# Recognition of a Flavobacteriaceae SecB by a designed nanobody

The target is the preprotein translocase subunit SecB from Flavobacteriaceae.

Target sequence: MKKSDISIEIFNAKALSFQVNNDNVFEGDLKFENINIALNSEFQIDEKNSAVGVKIDLTVILKENEKDLFGLSSFFEFGVYDLKDVLIKKDKNNILDSKFARKLLNIAIGGSRGMLSVYLSSTQYKGFTLPIANIPDDFFED

Starting nanobody: QVQLVESGGGLVQVGGSLRLSCVVSGSTIIYYIIGWYRQAPGKRREMVADIYNPDNINYAGSVKGRFTISRDNAKKTSYLQMNNVKPEDTGVYYCRLRLREEYWGQGTQVTVSS

Structure prediction before any mutation:
């Protein structure tokens, strides 16, 4: 089965929440050496509607004191043609093929990057851009 | 829901070695801060070691050169290798994960006997 050839469509892309911490006064540009980025996701498989949801949770944290600077939660709904072709049975549940899941995750992170840039444009953090994520090939295996 | 479970604690002789594990479940975690803290009776919880983005590692001065923190993303596990342990290393060791929220495990007891 050629998993990289599965057709997908974006049914929905939305921000669920955005938070900015105004308690910290920060001058100049944010430097990646001064921050930590927390990023995680959850997948939701909807076999009935041939769809996969991807929720992204993102928070940027100041290294010095671990206070939140800002954060974004977003959700992406993908229509996946022939969804059964990218499902793998594990422990009596269906999960996504890891290569396919990584593809959806990269799209969702890119979308979140765009949303974040817009939300930050009216804050002291305007100009910050989420770096390109390099998700390792073995991230979803095992 | 994100959960952390520590294991590997127990009794170890002075100068010995012990390996602690922390298994993370409930989310796909791409970038995160993960670390180990410890608490001896009557003392504050203190940082032992942590891993920052992208892969920076910090150690408390008292364990530097003796302890090694690592992680295995495929197994969703963080490890703390404790070598050449000392009596002052006795305490409850907690795994800590920082995402949008802060998560802690229940802790695992390490006792260093003379």
């Amino acid at each position: 089965m050629k998993k990289s050839d599965i057709s997908i469509e974006i049914f929905n892309a939305k921000a669920l929440s955005f938070q900015v911490n105004n308690d910290n006064v920060f001058e100049g540009d944010l430097k990646f050496e001064n921050i930590n980025i927390a990023l995680n996701s959850e997948f939701q498989i909807d076999e009935k509607n041939s769809a996969v949801g991807v929720k992204i949770d993102l928070t940027v944290i100041l290294k010095e004191n671990e206070k939140d600077l800002f954060g974004l939660s977003s959700f992406f709904e993908f229509g996946v043609y022939d969804l059964k072709d990218v499902l793998i049975k594990k422990d009596k549940n269906n999960i996504l093929d890891s290569k396919f899941a990584r593809k959806l995750l990269n799209i969702a992170i890119g979308g979140s990057r765009g949303m974040l840039s817009v939300y930050l444009s009216s804050t002291q953090y305007k100009g910050f851009t989420l770096p390109i994520a390099n998700i390792p090939d073995d991230f979803f295996e095992d | 829901q994100v959960q952390l479970v520590e294991s590997g604690g127990g009794l170890v002789q002075v100068g010995g070695s012990l390996r602690l594990s922390c298994v993370v479940s409930g989310s796909t975690i791409i970038y995160y801060i993960i670390g180990w803290y410890r608490q001896a009776p009557g003392k504050r919880r203190e940082m032992v070691a942590d891993i920052y983005n992208p892969d920076n590692i910090n150690y408390a001065g008292s364990v530097k050169g003796r302890f090694t923190i690592s992680r295995d993303n495929a197994k969703k596990t963080s490890y703390l290798q404790m070598n050449n342990v000392k009596p002052e290393d006795t305490g409850v060791y907690y795994c800590r994960l920082r995402l949008r929220e802060e998560y802690w495990g229940q802790g695992t007891q390490v006792t260093v006997s003379s």

The site centers on a strand running from Ile35 to Phe43, bordered by a hydrophobic patch (Leu105, Ala133, Ile135, Phe139, Phe140) and a charged loop (Lys63, Glu66, Asp68). The nanobody meets it with all three complementarity-determining regions (CDRs). Numbering is sequential along each chain and follows no antibody scheme.

All structures and binding outcomes here are computed estimates, and none has been measured. Each mutant is made from, and compared with, the best design so far, called the incumbent.

Mutant 1. The replacement is Ile29 to Val in CDR1, where isoleucine rests against target Asn40. Predicted affinity is much higher, and the mutant becomes the incumbent. Valine only grazes target Leu39, Asn40 and Phe139. In CDR2, binder Tyr52 now lies against target Ile37 and takes over a hydrogen bond to its backbone from Asn53, while binder Asn56 bonds to target Asn36. The smaller side chain may let the loops settle more comfortably along the strand.

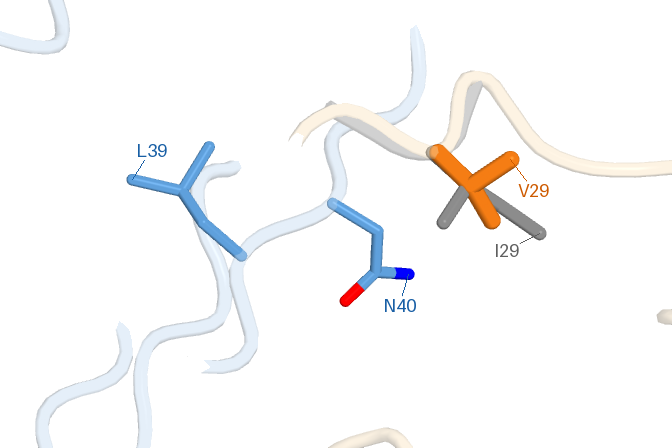
Ile29 to Val beside target Leu39 and Asn40, with the old side chain gray, the new one orange and target residues blue. Dashes in these pictures mark polar contacts in a single prediction; some don't hold up in repeat predictions, and the text doesn't count them.

Mutant 2. In CDR2, Tyr52 is changed to Phe. The tyrosine touches target Asn36 and Ile37 and hydrogen-bonds to the Ile37 backbone. The calculation strongly disfavors the change, and no reliable binding geometry emerges. Phenylalanine lacks the hydroxyl that makes the bond, which may be part of the cost.

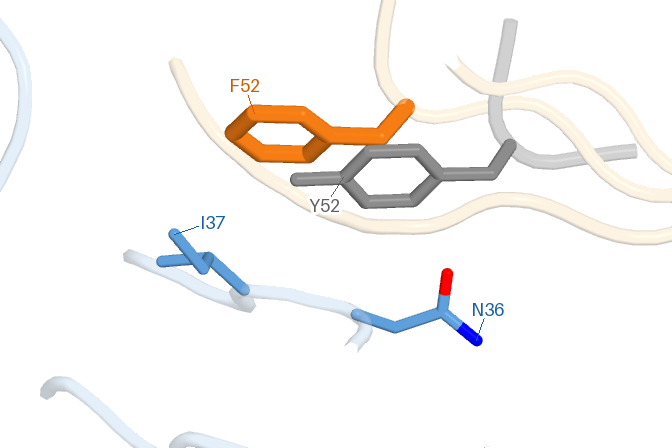
Tyr52 to Phe, with target Asn36 and Ile37.

Mutant 3. Arg98 to Thr alters a CDR3 residue that lies on target Ile61, hydrogen-bonds to the Glu66 backbone and forms a salt bridge with Asp68. The mutant is expected to be a far weaker binder, and its placement is uncertain. Threonine probably has neither the reach nor the charge to serve this acidic loop.

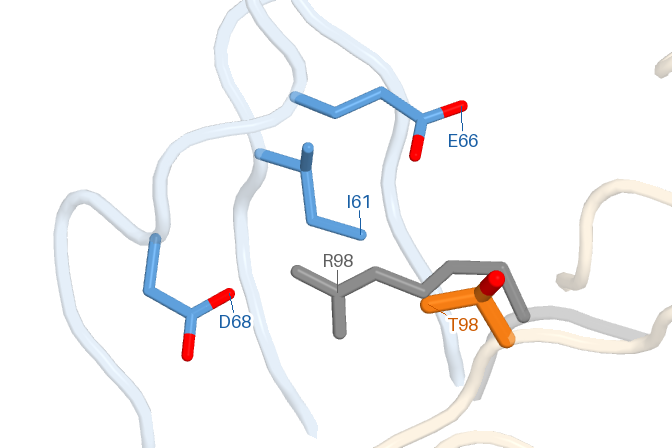
Arg98 to Thr, laid onto the earlier design's pose, with target Ile61, Glu66 and Asp68.

Mutant 4. Ser27 to Arg replaces a CDR1 serine that hydrogen-bonds to target Asn40 and the backbone of Ser41. This is predicted to destabilize the complex severely, leaving no dependable model of it. A long, charged side chain is presumably unable to reproduce the short-range bonds of a hydroxyl held close to the strand.

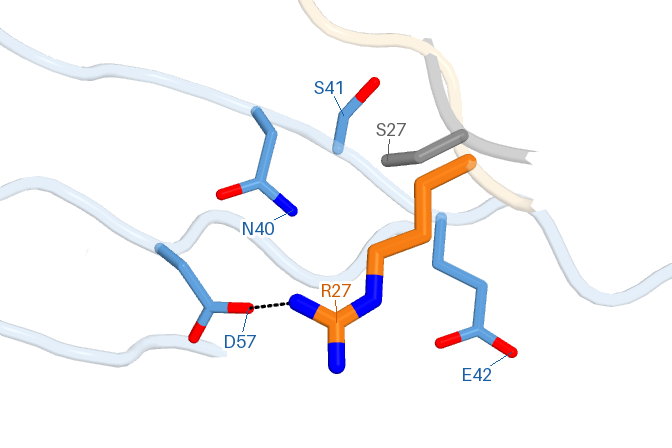
Ser27 to Arg, with target Asn40, Ser41, Glu42 and Asp57.

Mutant 5. Tyr52 to Arg exchanges the ring that contacts target Asn36 and Ile37 for a flexible cation. Predicted affinity is lower. Arginine turns to the backbone of target Lys63, binder Asn53 regains its bond to Ile37, and framework Lys76 meets target Phe139, but binder Asn56 loses its bond to Asn36. The new contacts apparently fall short of compensating for the tyrosine.

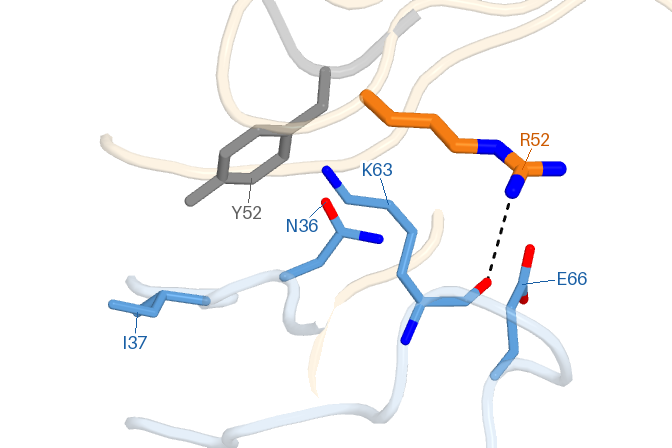
Tyr52 to Arg, with target Asn36, Ile37, Lys63 and Glu66.

Mutant 6. Ser27 to Val puts a small nonpolar group in place of the hydroxyl bonded to target Asn40 and Ser41. The replacement is predicted to impair binding. Valine still touches Asn40 but makes neither hydrogen bond. Together with the arginine result, this suggests that the position needs a side chain both short and polar.

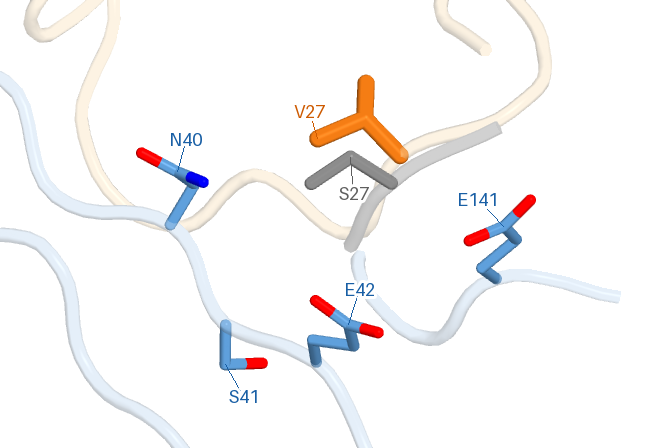
Ser27 to Val, with target Asn40, Ser41, Glu42 and Glu141.

Mutant 7. Two replacements come together, Tyr31 to Phe in CDR1 and Arg100 to Asn in CDR3. The tyrosine contacts target Ile37, Leu39 and Ala133 and pairs backbone to backbone with Leu39. The arginine bonds to target Gln19 and Ser73, forms a salt bridge with Asp57 and touches Thr59. The pair is heavily disfavored by the calculation, which finds no convincing pose. Either the lost hydroxyl or the lost charge could matter, and their effects cannot be separated here.

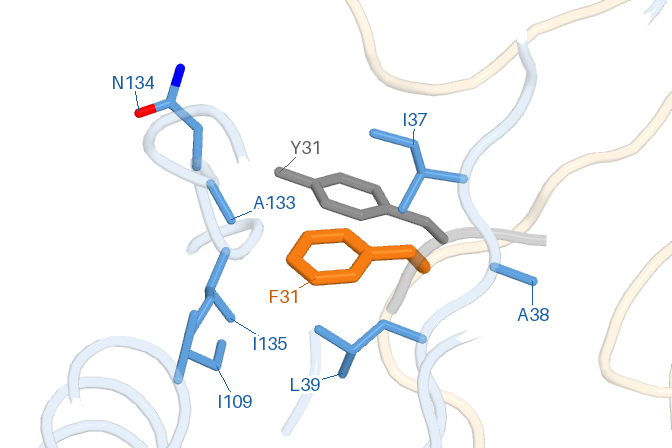
Tyr31 to Phe, with target Ile37, Ala38, Leu39, Ala133 and neighboring residues.

Mutant 8. Asn56 to Tyr affects the CDR2 residue that hydrogen-bonds to target Asn36. Predicted affinity drops sharply, and the nanobody cannot be placed with confidence. A bulky ring may fit poorly where a short polar group approaches the target.

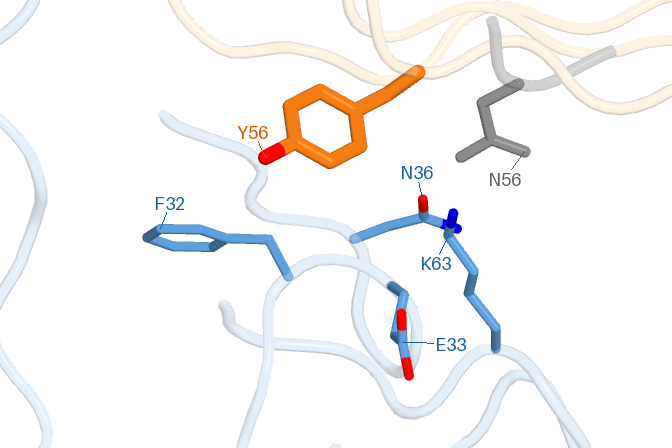
Asn56 to Tyr, with target Phe32, Glu33, Asn36 and Lys63.

Mutant 9. Val29 to His changes the CDR1 residue in light contact with target Leu39, Asn40 and Phe139. A much weaker binder is expected, with no well-defined pose. Since valine outperforms both isoleucine and histidine in the calculation, space at this position is probably limited.

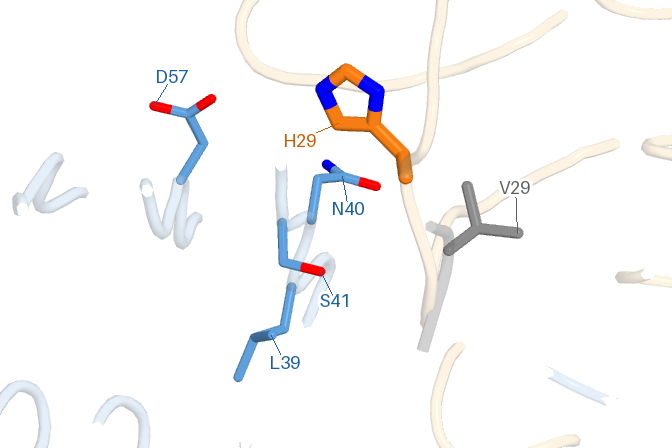
Val29 to His, with target Leu39, Asn40, Ser41 and Asp57.

Mutant 10. Thr28 to Asn in CDR1 is combined with Pro54 to Tyr in CDR2. The threonine pairs with the backbone of target Ser41 and rests on Phe139 and Phe140, whereas the proline has no persistent contact. The combination is predicted to stabilize the complex and becomes the incumbent. Asn28 keeps the threonine's contacts and adds a side-chain bond to the Ser41 backbone, while Tyr54 makes no lasting contact. Binder Ile30 reaches target Ile135 and binder Asn53 engages Asn36, as Tyr52 lets go of Ile37 and Asn56 loses its bond to Asn36. Both the added bond and a CDR2 freed of its proline could contribute, so neither replacement can take the credit.

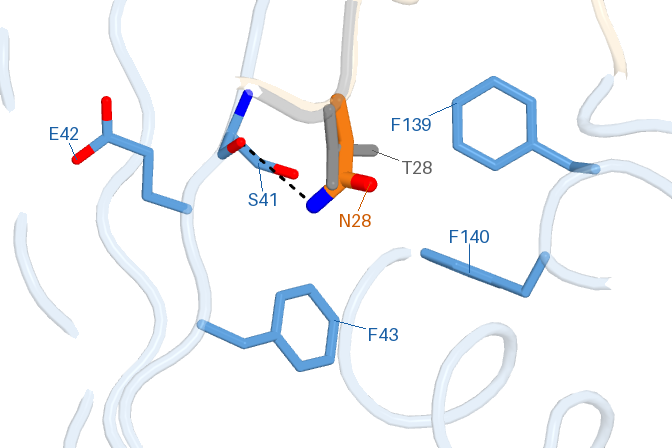
Thr28 to Asn, with target Ser41, Glu42, Phe43, Phe139 and Phe140.

Mutant 11. Tyr52 to Phe is tested in the new incumbent, where the tyrosine simply leans on target Asn36. It is predicted to impair binding greatly. Phenylalanine keeps the same contact, so the contacts do not explain the result. The bond to Ile37 is already absent here, so its loss cannot be the general reason that the calculation prefers tyrosine.

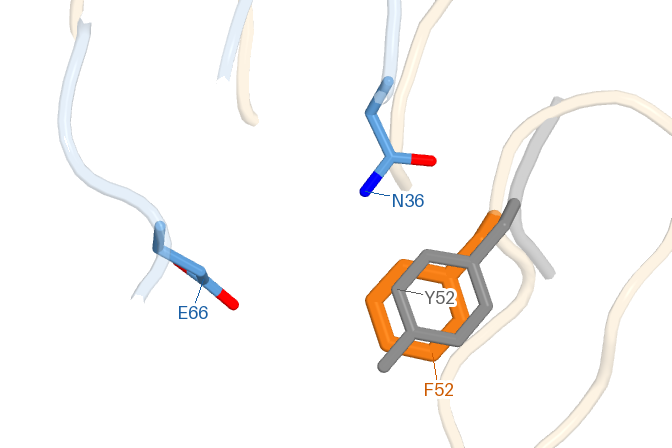
Tyr52 to Phe, with target Asn36 and Glu66.

Mutant 12. Leu99 to Ile moves the branch point of a CDR3 side chain that lies against target Asn40. The calculation disfavors it by a wide margin and yields no trustworthy pose. Branching next to the backbone may disturb the loop or its fit against the strand, even at unchanged size.

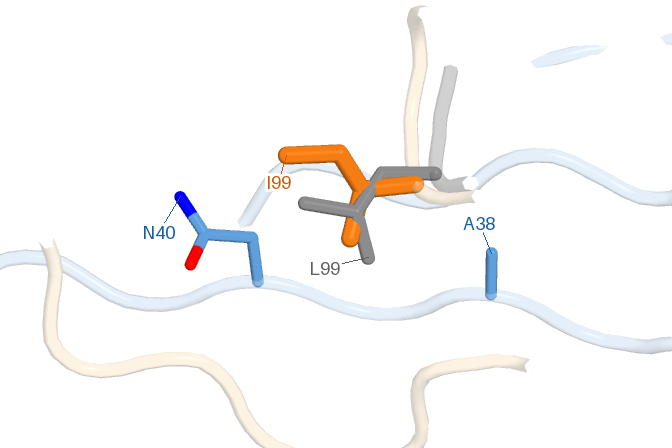
Leu99 to Ile, with target Ala38 and Asn40.

Mutant 13. Tyr31 to Leu removes the ring that covers target Ile37, Ala38, Leu39 and Ala133, at a residue whose backbone pairs with Leu39. The mutant is expected to be a far weaker binder. Leucine touches Leu39, Asn40 and Leu105 instead, without the backbone pairing. Binder Asn28, Ile30 and Asn53 also lose contacts with target Phe140, Ile135 and Ile37, respectively. Tyrosine seems to hold CDR1 in register with the strand.

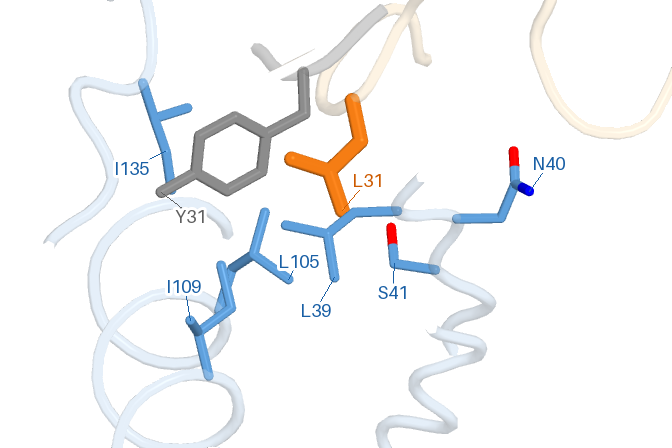
Tyr31 to Leu, with the two binders superimposed, beside target Leu39, Asn40, Leu105 and Ile135.

Mutant 14. Asn53 to Ser shortens a CDR2 residue that nestles against target Asn36 and Ile37, bonding to Asn36 through its own backbone and to the Ile37 backbone through its side chain. Predicted affinity is much lower. The nanobody shifts, and serine bonds to the backbones of Ile37 and Leu39. Binder Ile33, Tyr52 and Tyr54 gain contacts, but Ser27 and Asn28 lose hydrogen bonds at target Asn40 and Ser41. The penalty probably reflects this displacement more than serine itself.

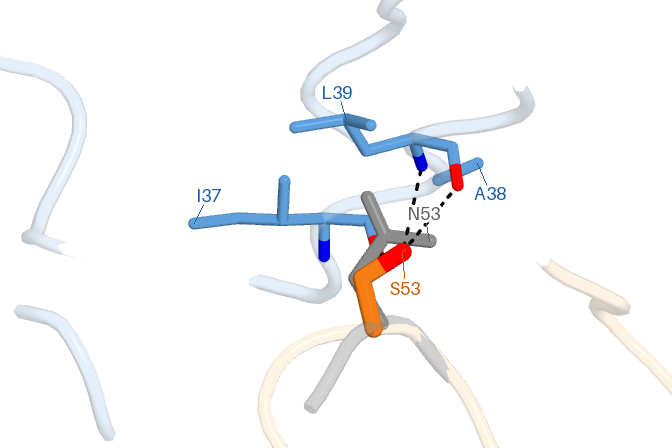
Asn53 to Ser, with the two binders superimposed, beside target Ile37, Ala38 and Leu39.

Mutant 15. Arg100 to Ala truncates a CDR3 side chain that now hydrogen-bonds to target Thr59 and the backbones of Leu58 and Leu72. Predicted affinity is essentially unchanged, and the incumbent keeps its arginine. Alanine merely brushes target Ala38, Thr59 and Asp68. The arginine's partners vary between models, suggesting a mobile side chain that contributes little. This casts suspicion on Tyr31 to Phe in mutant 7, though the background and the replacement at position 100 both differ.

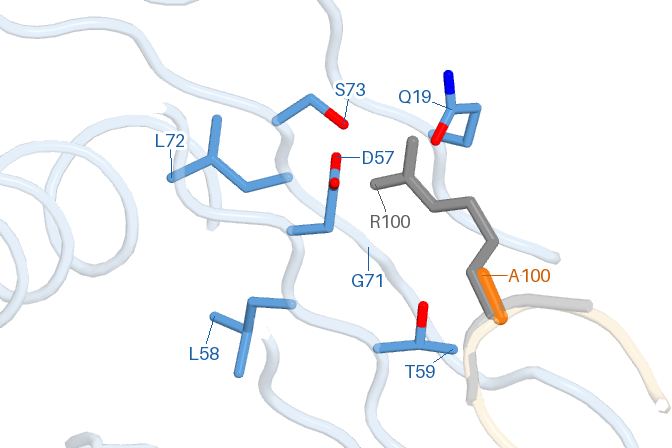
Arg100 to Ala, with target Leu58, Thr59, Leu72 and neighboring residues.

Mutant 16. Asn53 to Ile places a branched hydrocarbon at the residue bonded to target Asn36 and Ile37. It is predicted to destabilize the complex greatly, and no credible pose results. Isoleucine cannot offer a side-chain hydrogen bond to the Ile37 backbone, as both asparagine and serine do, and may also crowd the strand.

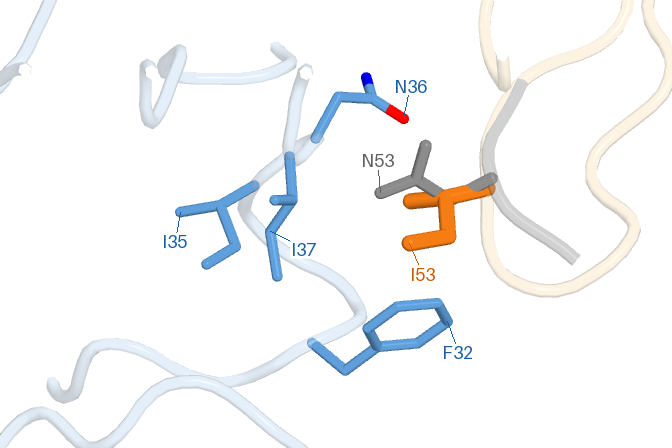
Asn53 to Ile, laid onto the earlier design's pose, with target Phe32, Ile35, Asn36 and Ile37.

Mutant 17. Asn56 to Asp adds a negative charge to a CDR2 residue that by now only skims target Lys63. The replacement is predicted to improve binding and is carried forward. Aspartate forms a salt bridge with Lys63. Unlike tyrosine, it preserves the size of asparagine, and the complementary charge is the likely source of the gain.

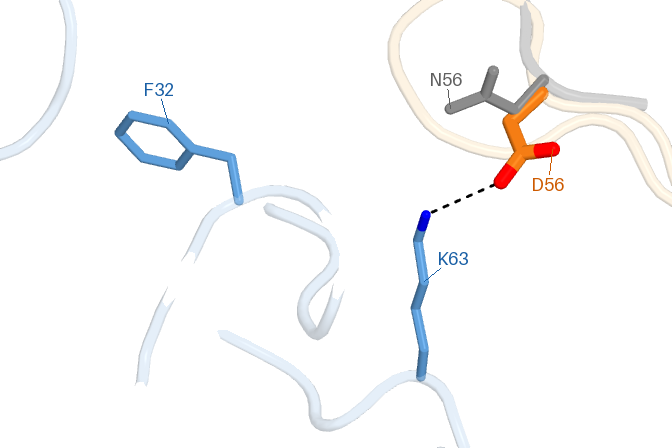
Asn56 to Asp, with target Phe32 and Lys63.

Mutant 18. Asn53 to Ser is now made alongside Asp56, with the asparagine still bonded to target Asn36 and Ile37. The calculation favors the mutant, which becomes the incumbent. Serine retains those contacts and adds a side-chain bond to Asn36, while binder Tyr52 meets target Lys63 and Tyr54 meets Ile37. Only Asp56 distinguishes this design from mutant 14. Its salt bridge may hold CDR2 in place, allowing serine to fit closely without the nanobody sliding.

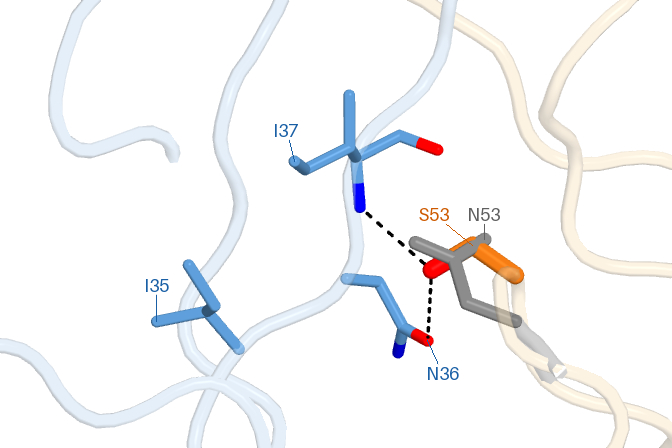
Asn53 to Ser, with target Ile35, Asn36 and Ile37.

Mutant 18 is the best design overall, carrying Thr28 to Asn, Ile29 to Val, Asn53 to Ser, Pro54 to Tyr and Asn56 to Asp. Its interface is modelled with confidence, and it is expected to be a far stronger binder than the starting nanobody.

Final nanobody: QVQLVESGGGLVQVGGSLRLSCVVSGSNVIYYIIGWYRQAPGKRREMVADIYSYDDINYAGSVKGRFTISRDNAKKTSYLQMNNVKPEDTGVYYCRLRLREEYWGQGTQVTVSS

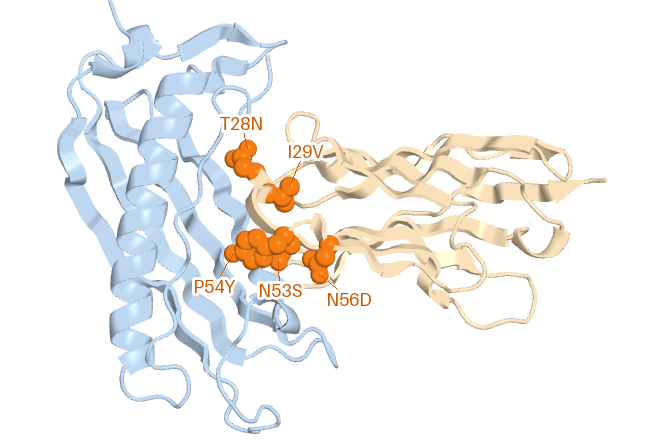
The final complex, with the target pale blue, the binder pale orange and the side chains that differ from the start as orange spheres.

The predictions favor a binder that follows the target strand from Asn36 to Ser41. In CDR1, positions 28, 30 and 31 pair with the strand's backbone while their side chains cover the hydrophobic patch. The preferred residues are a hydrogen-bonding serine at 27, a compact valine at 29 and tyrosine at 31. Asn28 and Tyr54 are supported only as a pair.

In CDR2, the predictions favor tyrosine at 52, a short acidic residue at 56 facing target Lys63, and a small polar residue at 53, with serine preferred only once Asp56 is present. In CDR3, they favor the long, positive Arg98 against target Glu66 and Asp68, and leucine at 99, whereas position 100 tolerates alanine.

The changes to avoid, according to the calculation, are added bulk at binder positions 27, 29 and 56, nonpolar side chains at 27 and 53, and a short neutral residue at 98. Even conservative exchanges, such as Tyr52 to Phe and Leu99 to Ile, carry large predicted penalties on this surface.